The target is a thioesterase domain-containing protein from Alphaproteobacteria: MSDAAEIRMDAGALNAFLHRAFPEVDPEQMPQVLEVEAGRALLKLPYASRQLRPGGVISGPTMMSLADTAAYAMILARIGEVALSVTTSLNIHFLRGCKPGDLYAEATLLKLGRRIATVDVLMWTQGRERAAAKATVAYAIP

The starting binder is a nanobody (VHH): EVQLVESGGGVVQPGGSLRLSCVASRIAVSRLVIAWYRQTPGNQRDWLATITRRLNLNYADSVKGRFTVSRDNAKNTVYLQMNSLRPEDTALYYCRDVEDDYWGQGTLVTVSS

In silico complex, binder last:
């Protein structure tokens, strides 16, 4: 099954854009877009020990940052490289301690309006069934 | 629930090549997002490569250009082709279904003179 007709940026294009947009981030620590569909994207943040908080779990700020990037990638996949789209809200629920490991984010497009897009992001290190956090992210589209 | 079994590990000289196999059962491998990892004693498992359902391929910088991941749906298998092997590639190699968090048992690769 292919969503190519509704995709403006594939995974390769999104990854190239993210590297350009965040040139000071070590490429090995950059979130990676693994898979893109018209309503869904899968990303991975490679594990690094600097992500940990006291207690040895991945920090809330790390998950919030990935949720925002995943939502951004999902939206740009649909509308093209509109870099000036900006987050207007991010609501996150931390469901369990996020054990160390590569952090996956699954973005699901809830609504793509003319001015506002809304994306759900589910994040895990130990499989989707044991997700560590779930966020709802809204973006303004200029 | 998927089951994954790795094979193809062994002893090889520096500069040599080896192909690892990750055979899936109970679920078609074309429906999985499979990643390869490796682990040395006392360390965490390091990500090496990912192959997605749509055949998007991603590699860690440390293996880019030397390792290639591929999938054969008829054999329900994902492969890791490892070329230009170095002693630091010595490790236990795992394949993983990243969405359901299932790991194989691992296959040992030793690169030594």
């Amino acid at each position: 099954m292919s969503d190519a007709a509704e995709i403006r940026m594939d995974a390769g294009a999104l990854n190239a854009f993210l590297h350009r947009a965040f040139p000071e981030v070590d490429p090995e620590q950059m979130p990676q877009v693994l898979e893109v569909e018209a309503g869904r994207a899968l990303l991975k943040l490679p594990y690094a020990s600097r992500q940990l908080r006291p207690g040895g779990v991945i920090s809330g700020p790390t998950m919030m940052s990935l949720a925002d990037t995943a939502a951004y990638a999902m939206i740009l996949a649909r509308i093209g490289e509109v870099a000036l789209s900006v987050t207007t809200s991010l609501n996150i629920h931390f469901l369990r301690g996020c054990k160390p490991g590569d952090l996956y984010a699954e973005a699901t497009l809830l609504k793509l309006g003319r001015r506002i897009a809304t994306v759900d992001v589910l994040m895990w290190t130990q499989g989707r069934e044991r997700a560590a956090a779930k966020a709802t992210v809204a973006y303004a589209i200029p | 629930e998927v089951q994954l079994v790795e094979s193809g590990g062994g002893v090889v000289q520096p500069g040599g090549s080896l192909r690892l196999s990750c055979v899936a059962s109970r679920i078609a491998v074309s429906r999985l997002v499979i990643a390869w990892y490796r682990q040395t004693p006392g360390n965490q498992r390091d990500w090496l490569a990912t192959i997605t359902r749509r055949l998007n391929l991603n590699y860690a910088d440390s293996v880019k250009g030397r390792f290639t991941v591929s999938r054969d749906n008829a054999k329900n298998t994902v492969y890791l082709q490892m070329n230009s092997l170095r002693p630091e590639d010595t490790a236990l190699y795992y394949c993983r279904d990243v969405e359901d968090d299932y790991w194989g048992q691992g296959t040992l690769v030793t690169v030594s003179s």

The site centres on target strands, where Leu34, Leu42, Tyr104 and Trp124 offer hydrophobic surface among the charged Glu35, Arg40 and Glu106, and extends onto the loop from Thr125 to Arg130. The binder's CDR2 lies against target Leu34 and Glu35, while its CDR3 meets Tyr104, Trp124 and the loop. Numbering is sequential along each chain and follows no antibody scheme.

All structures and outcomes are computed rather than measured, with changes in binding judged by how a structure prediction model scores each interface. Each mutant is made from and compared with the baseline, the best design so far. Replaced residues belong to the binder, and their contact partners to the target.

Asp101→Thr alters a CDR3 residue that rests against target Gln126. The mutant is far inferior by the score. It cannot be placed reliably on the target, so contacts do not show whether the lost charge or the added branching is responsible.

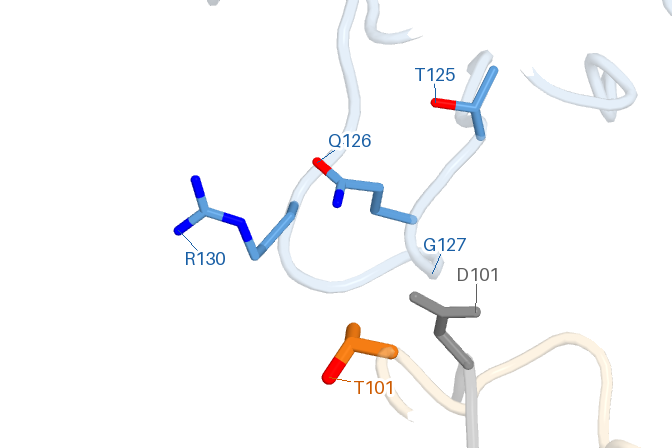
Asp101→Thr overlaid on the baseline pose near target Gln126 and Arg130, with the old side chain gray, the new one orange and target residues blue. These views use one predicted model apiece and draw its polar contacts as dashes; the text counts only contacts that most of the models share.

Asn56→Leu/Asp101→Leu changes the same position along with a CDR2 asparagine that hydrogen-bonds to the backbone of target Leu34. By the score, the pair falls far below the baseline. No dependable pose emerges, though leucine's inability to form that side-chain bond may contribute.

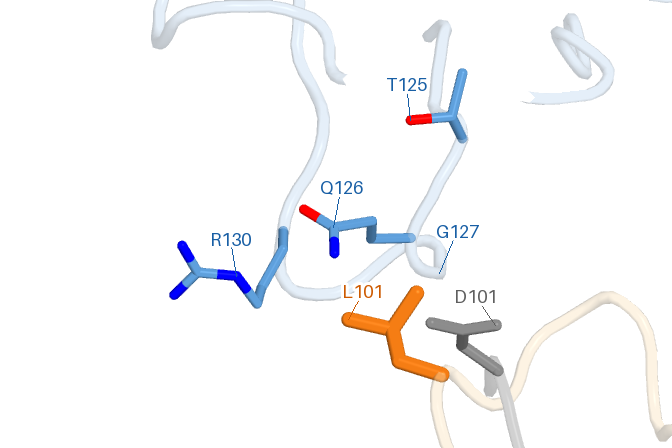
Asp101→Leu overlaid on the baseline pose near target Thr125, Gln126 and Gly127.

In Thr52→Trp/Asn58→Leu, both original CDR2 residues touch target Leu34, and Thr52 also touches Glu35. The result is far inferior. Its placement is uncertain, but tryptophan may be too bulky so close to the strand.

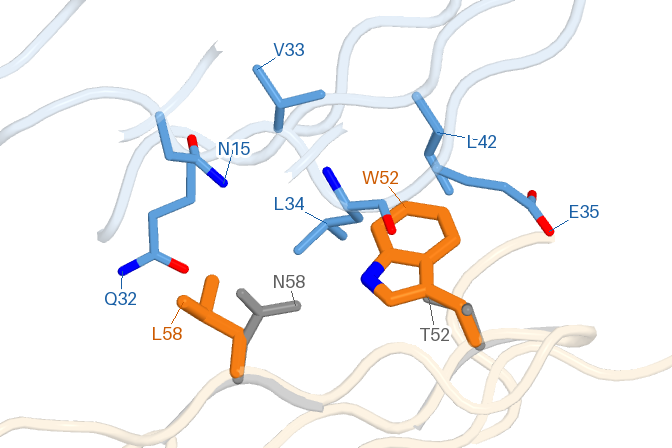
Thr52→Trp/Asn58→Leu overlaid on the baseline pose near target Leu34 and Glu35.

Arg53→His/Val98→Tyr replaces the CDR2 salt bridge partner of target Glu35 and a CDR3 valine that contacts Tyr104 and hydrogen-bonds through its backbone to Trp124. This mutant also scores as far inferior. With no trustworthy pose, a lost charge pair and crowding at position 98 are both plausible causes.

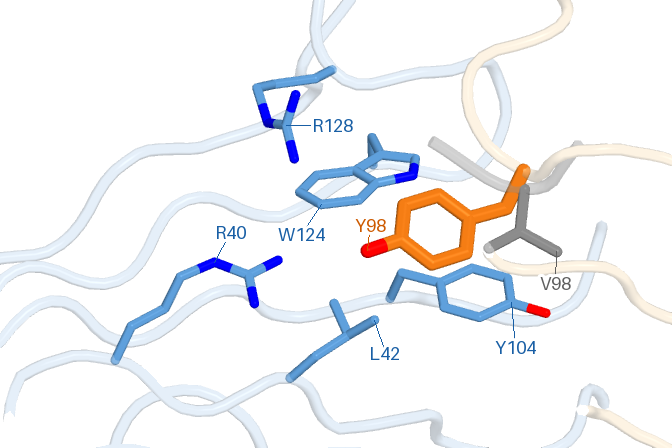
Val98→Tyr overlaid on the baseline pose near target Tyr104 and Trp124.

Arg53→Val/Asn58→Leu puts aliphatic side chains where polar ones meet target Glu35 and Leu34. The baseline remains far superior. The new contacts are unresolved, although valine cannot supply the salt bridge, which may account for part of the loss.

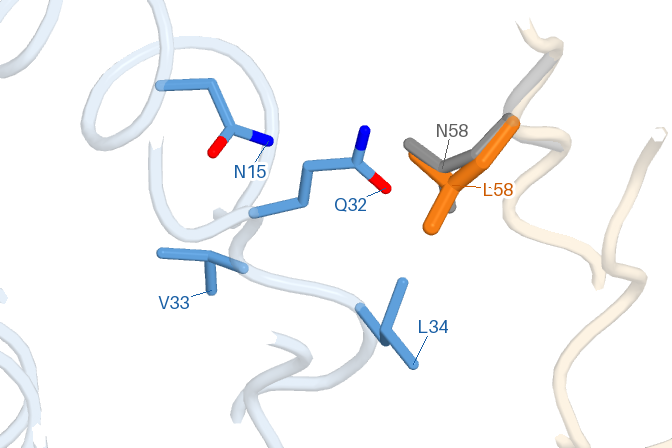
Asn58→Leu overlaid on the baseline pose near target Gln32 and Leu34.

Asn56→Asp turns the amide that bonds to the target Leu34 backbone into a carboxylate of similar size. The score rates it inferior. The pose is unreliable, but neither aspartate nor the earlier leucine has a side-chain hydrogen-bond donor, which suggests that one is useful here.

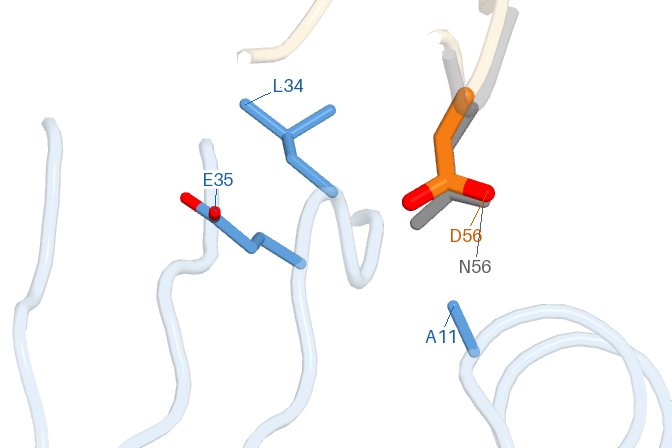
Asn56→Asp beside target Ala11, Leu34 and Glu35.

Thr52→Leu/Val98→Ile enlarges two residues, the first lying against target Leu34 and Glu35 and the second against Tyr104. The combination is inferior by a wide margin. It yields no clear binding mode, and this mutant alone cannot separate the two effects.

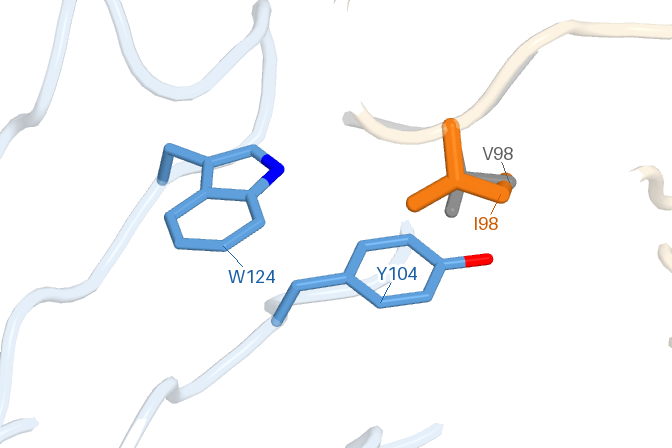
Val98→Ile overlaid on the baseline pose near target Tyr104 and Trp124.

Thr52→Tyr/Asn58→Phe introduces rings at two positions that contact target Leu34. By the score it is far inferior. The geometry is again uncertain, but every larger residue tried at position 52 accompanies a large loss, consistent with limited room.

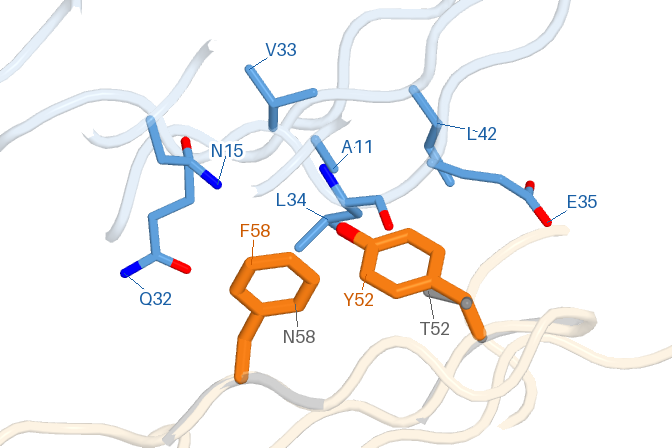
Thr52→Tyr/Asn58→Phe overlaid on the baseline pose near target Gln32, Leu34 and Glu35.

Asn58→Tyr/Val98→Arg changes side chains resting on target Leu34 and Tyr104, respectively. The mutant proves far inferior. No contacts can be assigned with confidence; a long, charged arginine may suit the hydrophobic patch poorly, or the tyrosine may crowd the strand.

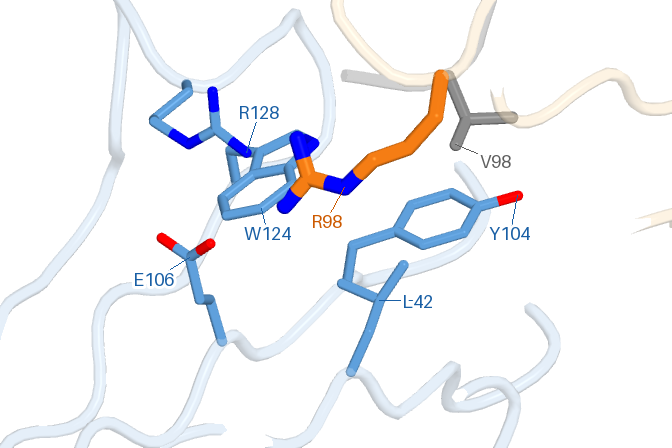
Val98→Arg overlaid on the baseline pose near target Leu42, Tyr104 and Trp124.

Val98→Ile, on its own, adds one carbon to the side chain touching target Tyr104. It is superior by the score and becomes the baseline. Ile98 keeps the Tyr104 contact and the backbone bond to Trp124, and now also leans on Trp124, so it probably fills the patch better. In CDR2, Thr52 and the Arg54 backbone gain hydrogen bonds to target Glu35 as Arg53 loses its salt bridge. The result points to Leu52 as the liability in Thr52→Leu/Val98→Ile.

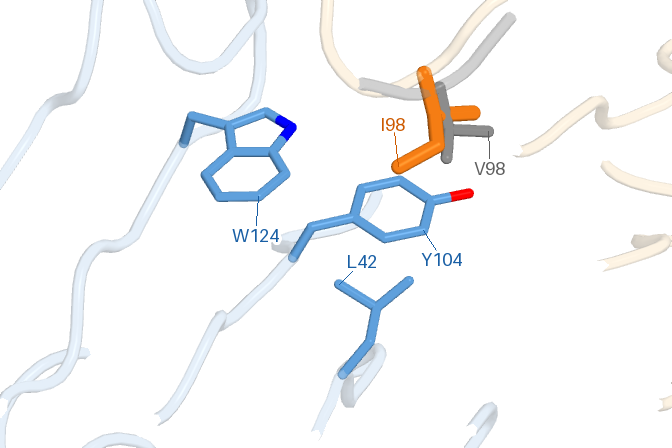
Val98→Ile among target Leu42, Tyr104 and Trp124.

Thr50→Tyr/Asp100→His replaces a CDR2 residue that only grazes target Leu34 and a CDR3 residue that just reaches Gly127. The score rates the pair superior, and both replacements are carried forward. Tyr50 settles against Leu34, while His100 stays marginal. Binder Arg53 regains its salt bridge to Glu35 and adds a backbone bond, as the bonds from Thr52 and Arg54 disappear. Better coverage of Leu34 is a plausible reason, though neither replacement is tested alone.

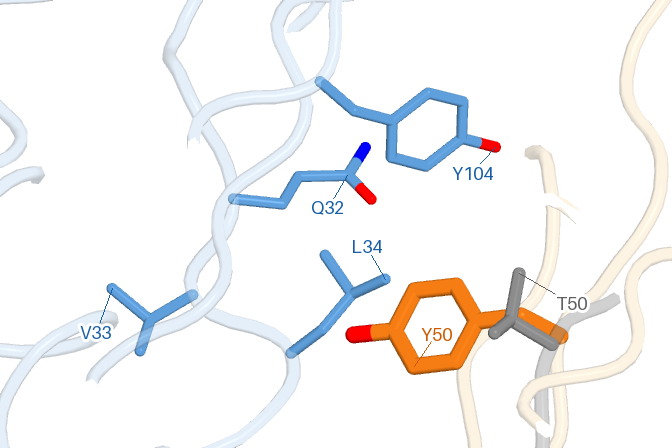
Thr50→Tyr beside target Gln32, Leu34 and Tyr104.

Tyr50→Phe removes the hydroxyl from the ring lying on target Leu34. This mutant is inferior. Phe50 still touches Leu34 and also reaches Lys44 and Tyr104, so the contacts do not explain the loss. The hydroxyl appears to matter, perhaps because the surroundings are partly polar.

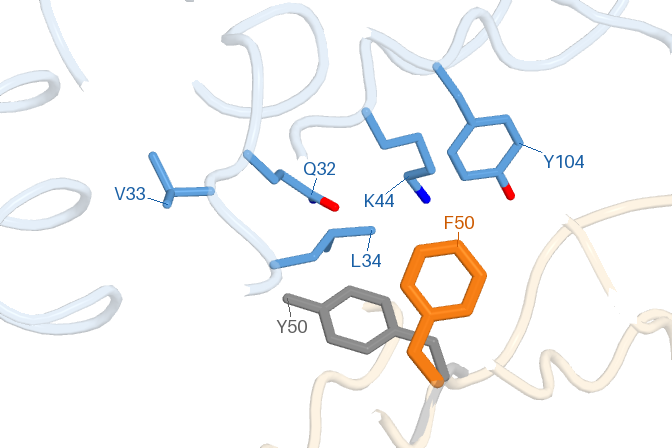
Tyr50→Phe beside target Leu34, Lys44 and Tyr104.

Arg54→His alters a CDR2 residue in glancing contact with target Glu35, Val36 and Glu37. The two designs are comparable by the score, and the baseline keeps Arg54. His54 lies against Glu35 and hydrogen-bonds to Glu37, which may simply offset the loss of a positive charge near these acids.

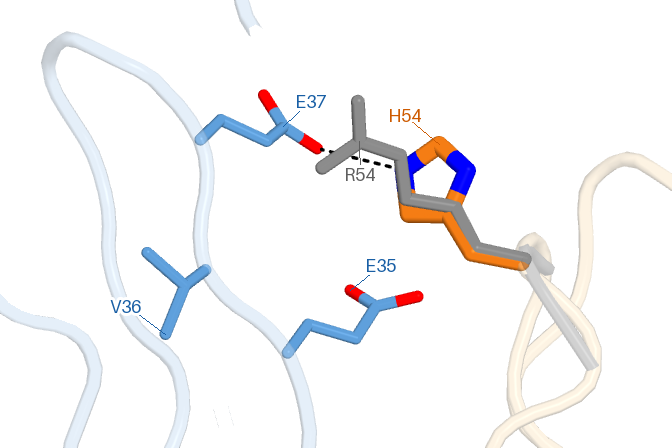
Arg54→His beside target Glu35, Val36 and Glu37.

Ile98→Val/Asp101→Ala restores valine against target Tyr104 and trims the aspartate that touches Gln126. The mutant is superior and becomes the baseline. Val98 holds the Tyr104 contact and the Trp124 backbone bond, the Ala101 backbone bonds to target Glu129, and binder Glu99 gains contact with Trp124. Alanine's small size may let CDR3 settle against the target loop in a way that threonine and leucine do not, although its effect is not isolated.

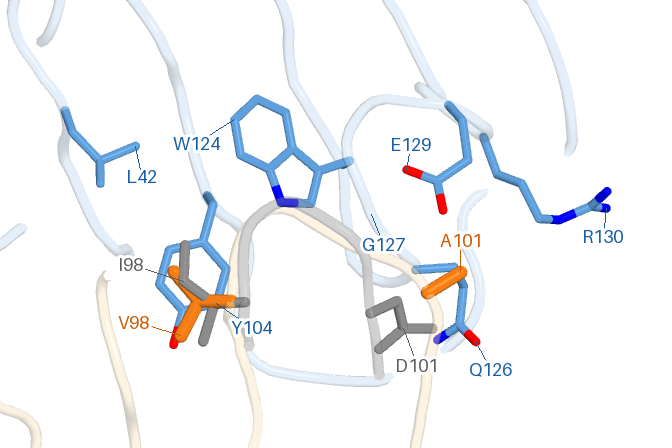
Ile98→Val/Asp101→Ala with target Tyr104, Trp124, Gln126 and Glu129.

Val33→Phe/Tyr102→His changes a CDR1 residue touching target Leu42 and a CDR3 residue with no persistent target contact. By the score, the mutant is far inferior. Phe33 reaches Leu34 and Glu35 as well as Leu42, but binder Trp47 parts from Lys44, Thr52 parts from Leu34, and Arg53 loses its backbone bond to Glu35. The ring may push its neighbours off the target, though His102 could also contribute.

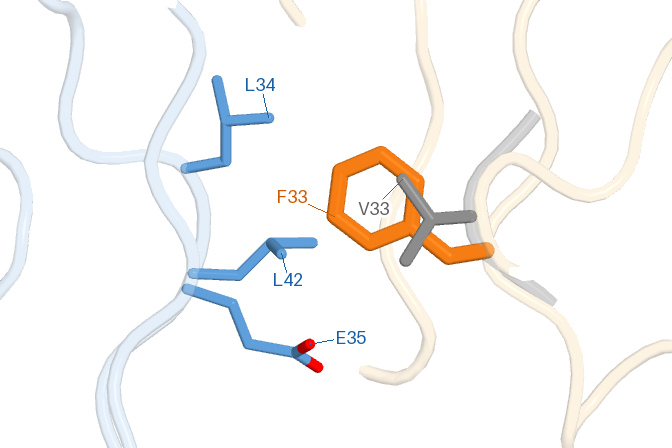
Binder Val33→Phe beside target Leu34, Glu35 and Leu42.

Val98→Leu/Glu99→Tyr replaces the valine on target Tyr104 and a glutamate that forms salt bridges with Arg40 and Arg128, despite lying near Glu35 and Glu106. The outcome is far inferior. Leu98 retains valine's contacts, and Tyr99 hydrogen-bonds to Arg40 and Glu106 and touches Leu42. The salt bridges are gone, however, as are the backbone bonds from binder Arg53 and Ala101, and the new contacts probably fail to compensate.

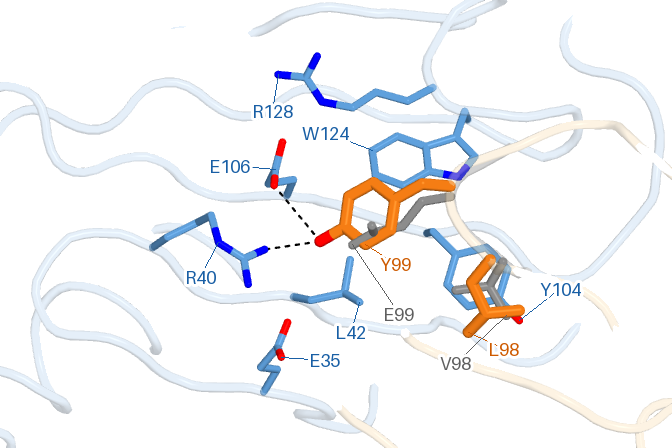
Val98→Leu/Glu99→Tyr among target Arg40, Tyr104, Glu106 and Arg128.

Val98→Ile/Glu99→Arg enlarges the residue on target Tyr104 and reverses the charge paired with Arg40 and Arg128. The score places it far below the baseline. Arg99 forms a salt bridge with Glu106 but sits close to both target arginines. Since Ile98 serves well in earlier baselines, repulsion at position 99 is the likelier cause.

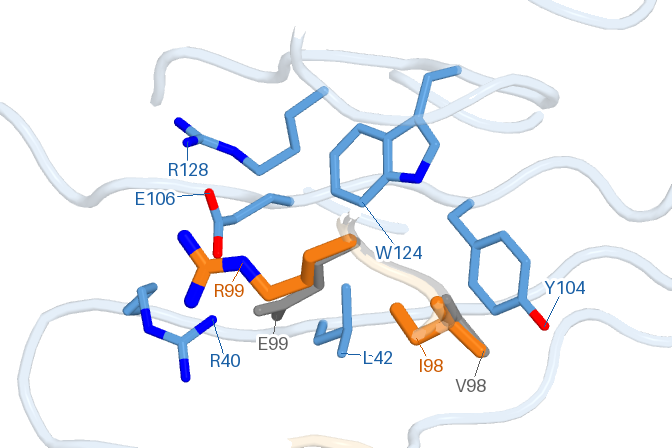
Val98→Ile/Glu99→Arg among target Arg40, Glu106, Trp124 and Arg128.

Glu99→Asp/His100→Arg shortens the acid bridging target Arg40 and Arg128 and replaces a histidine that skims Gln126, Gly127 and Glu129. This pair is far inferior too. Asp99 keeps the backbone pairing with Arg128 but loses both salt bridges and the Trp124 contact. Arg100 remains peripheral, and binder Ala101 loses its bond to Glu129. Aspartate seems to lack the necessary reach, although an effect of Arg100 cannot be excluded.

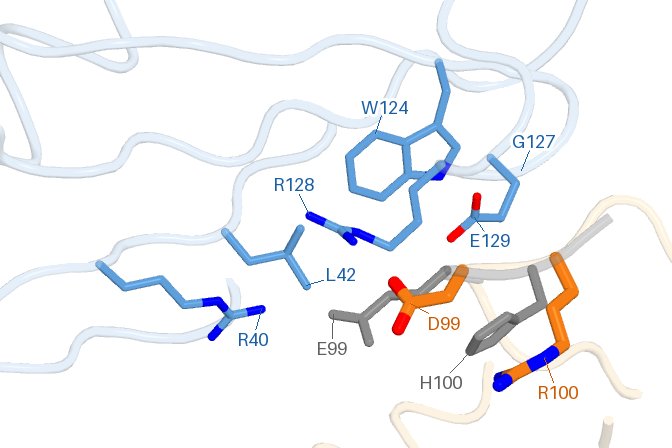
Glu99→Asp/His100→Arg near target Arg40, Trp124, Gly127 and Arg128.

The best design overall carries Thr50→Tyr/Asp100→His/Asp101→Ala, has a confidently predicted interface, and is far superior to the start by the score: EVQLVESGGGVVQPGGSLRLSCVASRIAVSRLVIAWYRQTPGNQRDWLAYITRRLNLNYADSVKGRFTVSRDNAKNTVYLQMNSLRPEDTALYYCRDVEHAYWGQGTLVTVSS

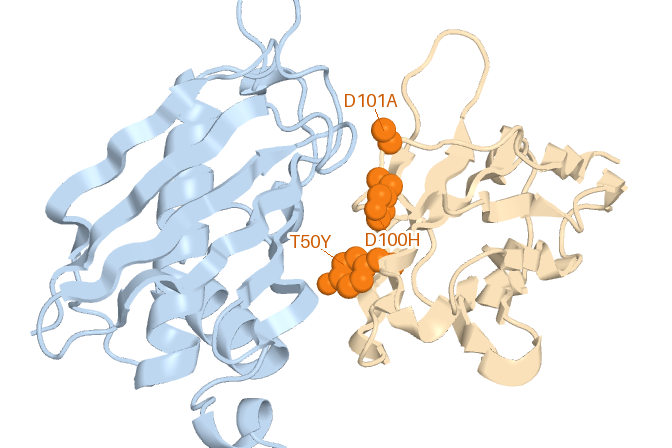
The final complex, with the target pale blue, the binder pale orange and the side chains that differ from the start as orange spheres.

Against this target, the predictions favor a binder that grips the strand at Leu34 and Glu35 with CDR2. That means a tyrosine at binder position 50, a compact threonine at 52, an arginine at 53 to pair with Glu35, and a hydrogen-bond donor such as asparagine at 56. Binder Val33 covers target Leu42, while the unvaried framework residue Tyr37 bonds to target Asp102 and Tyr104.

In CDR3, they favor valine or isoleucine at 98 against target Tyr104, a glutamate at 99 long enough to reach Arg40 and Arg128, and a small alanine at 101, with backbone bonds to Trp124, Arg128 and Glu129. Binder positions 54 and 100 appear more permissive, since each accepts histidine. The predictions disfavor removing the hydroxyl at 50 or the donor at 56, and placing threonine at 101. On the less direct evidence of paired replacements, they also disfavor added bulk at 33, 52 and 58, aromatic or charged residues at 98, and any shortening, neutralizing or charge reversal of the acid at 99.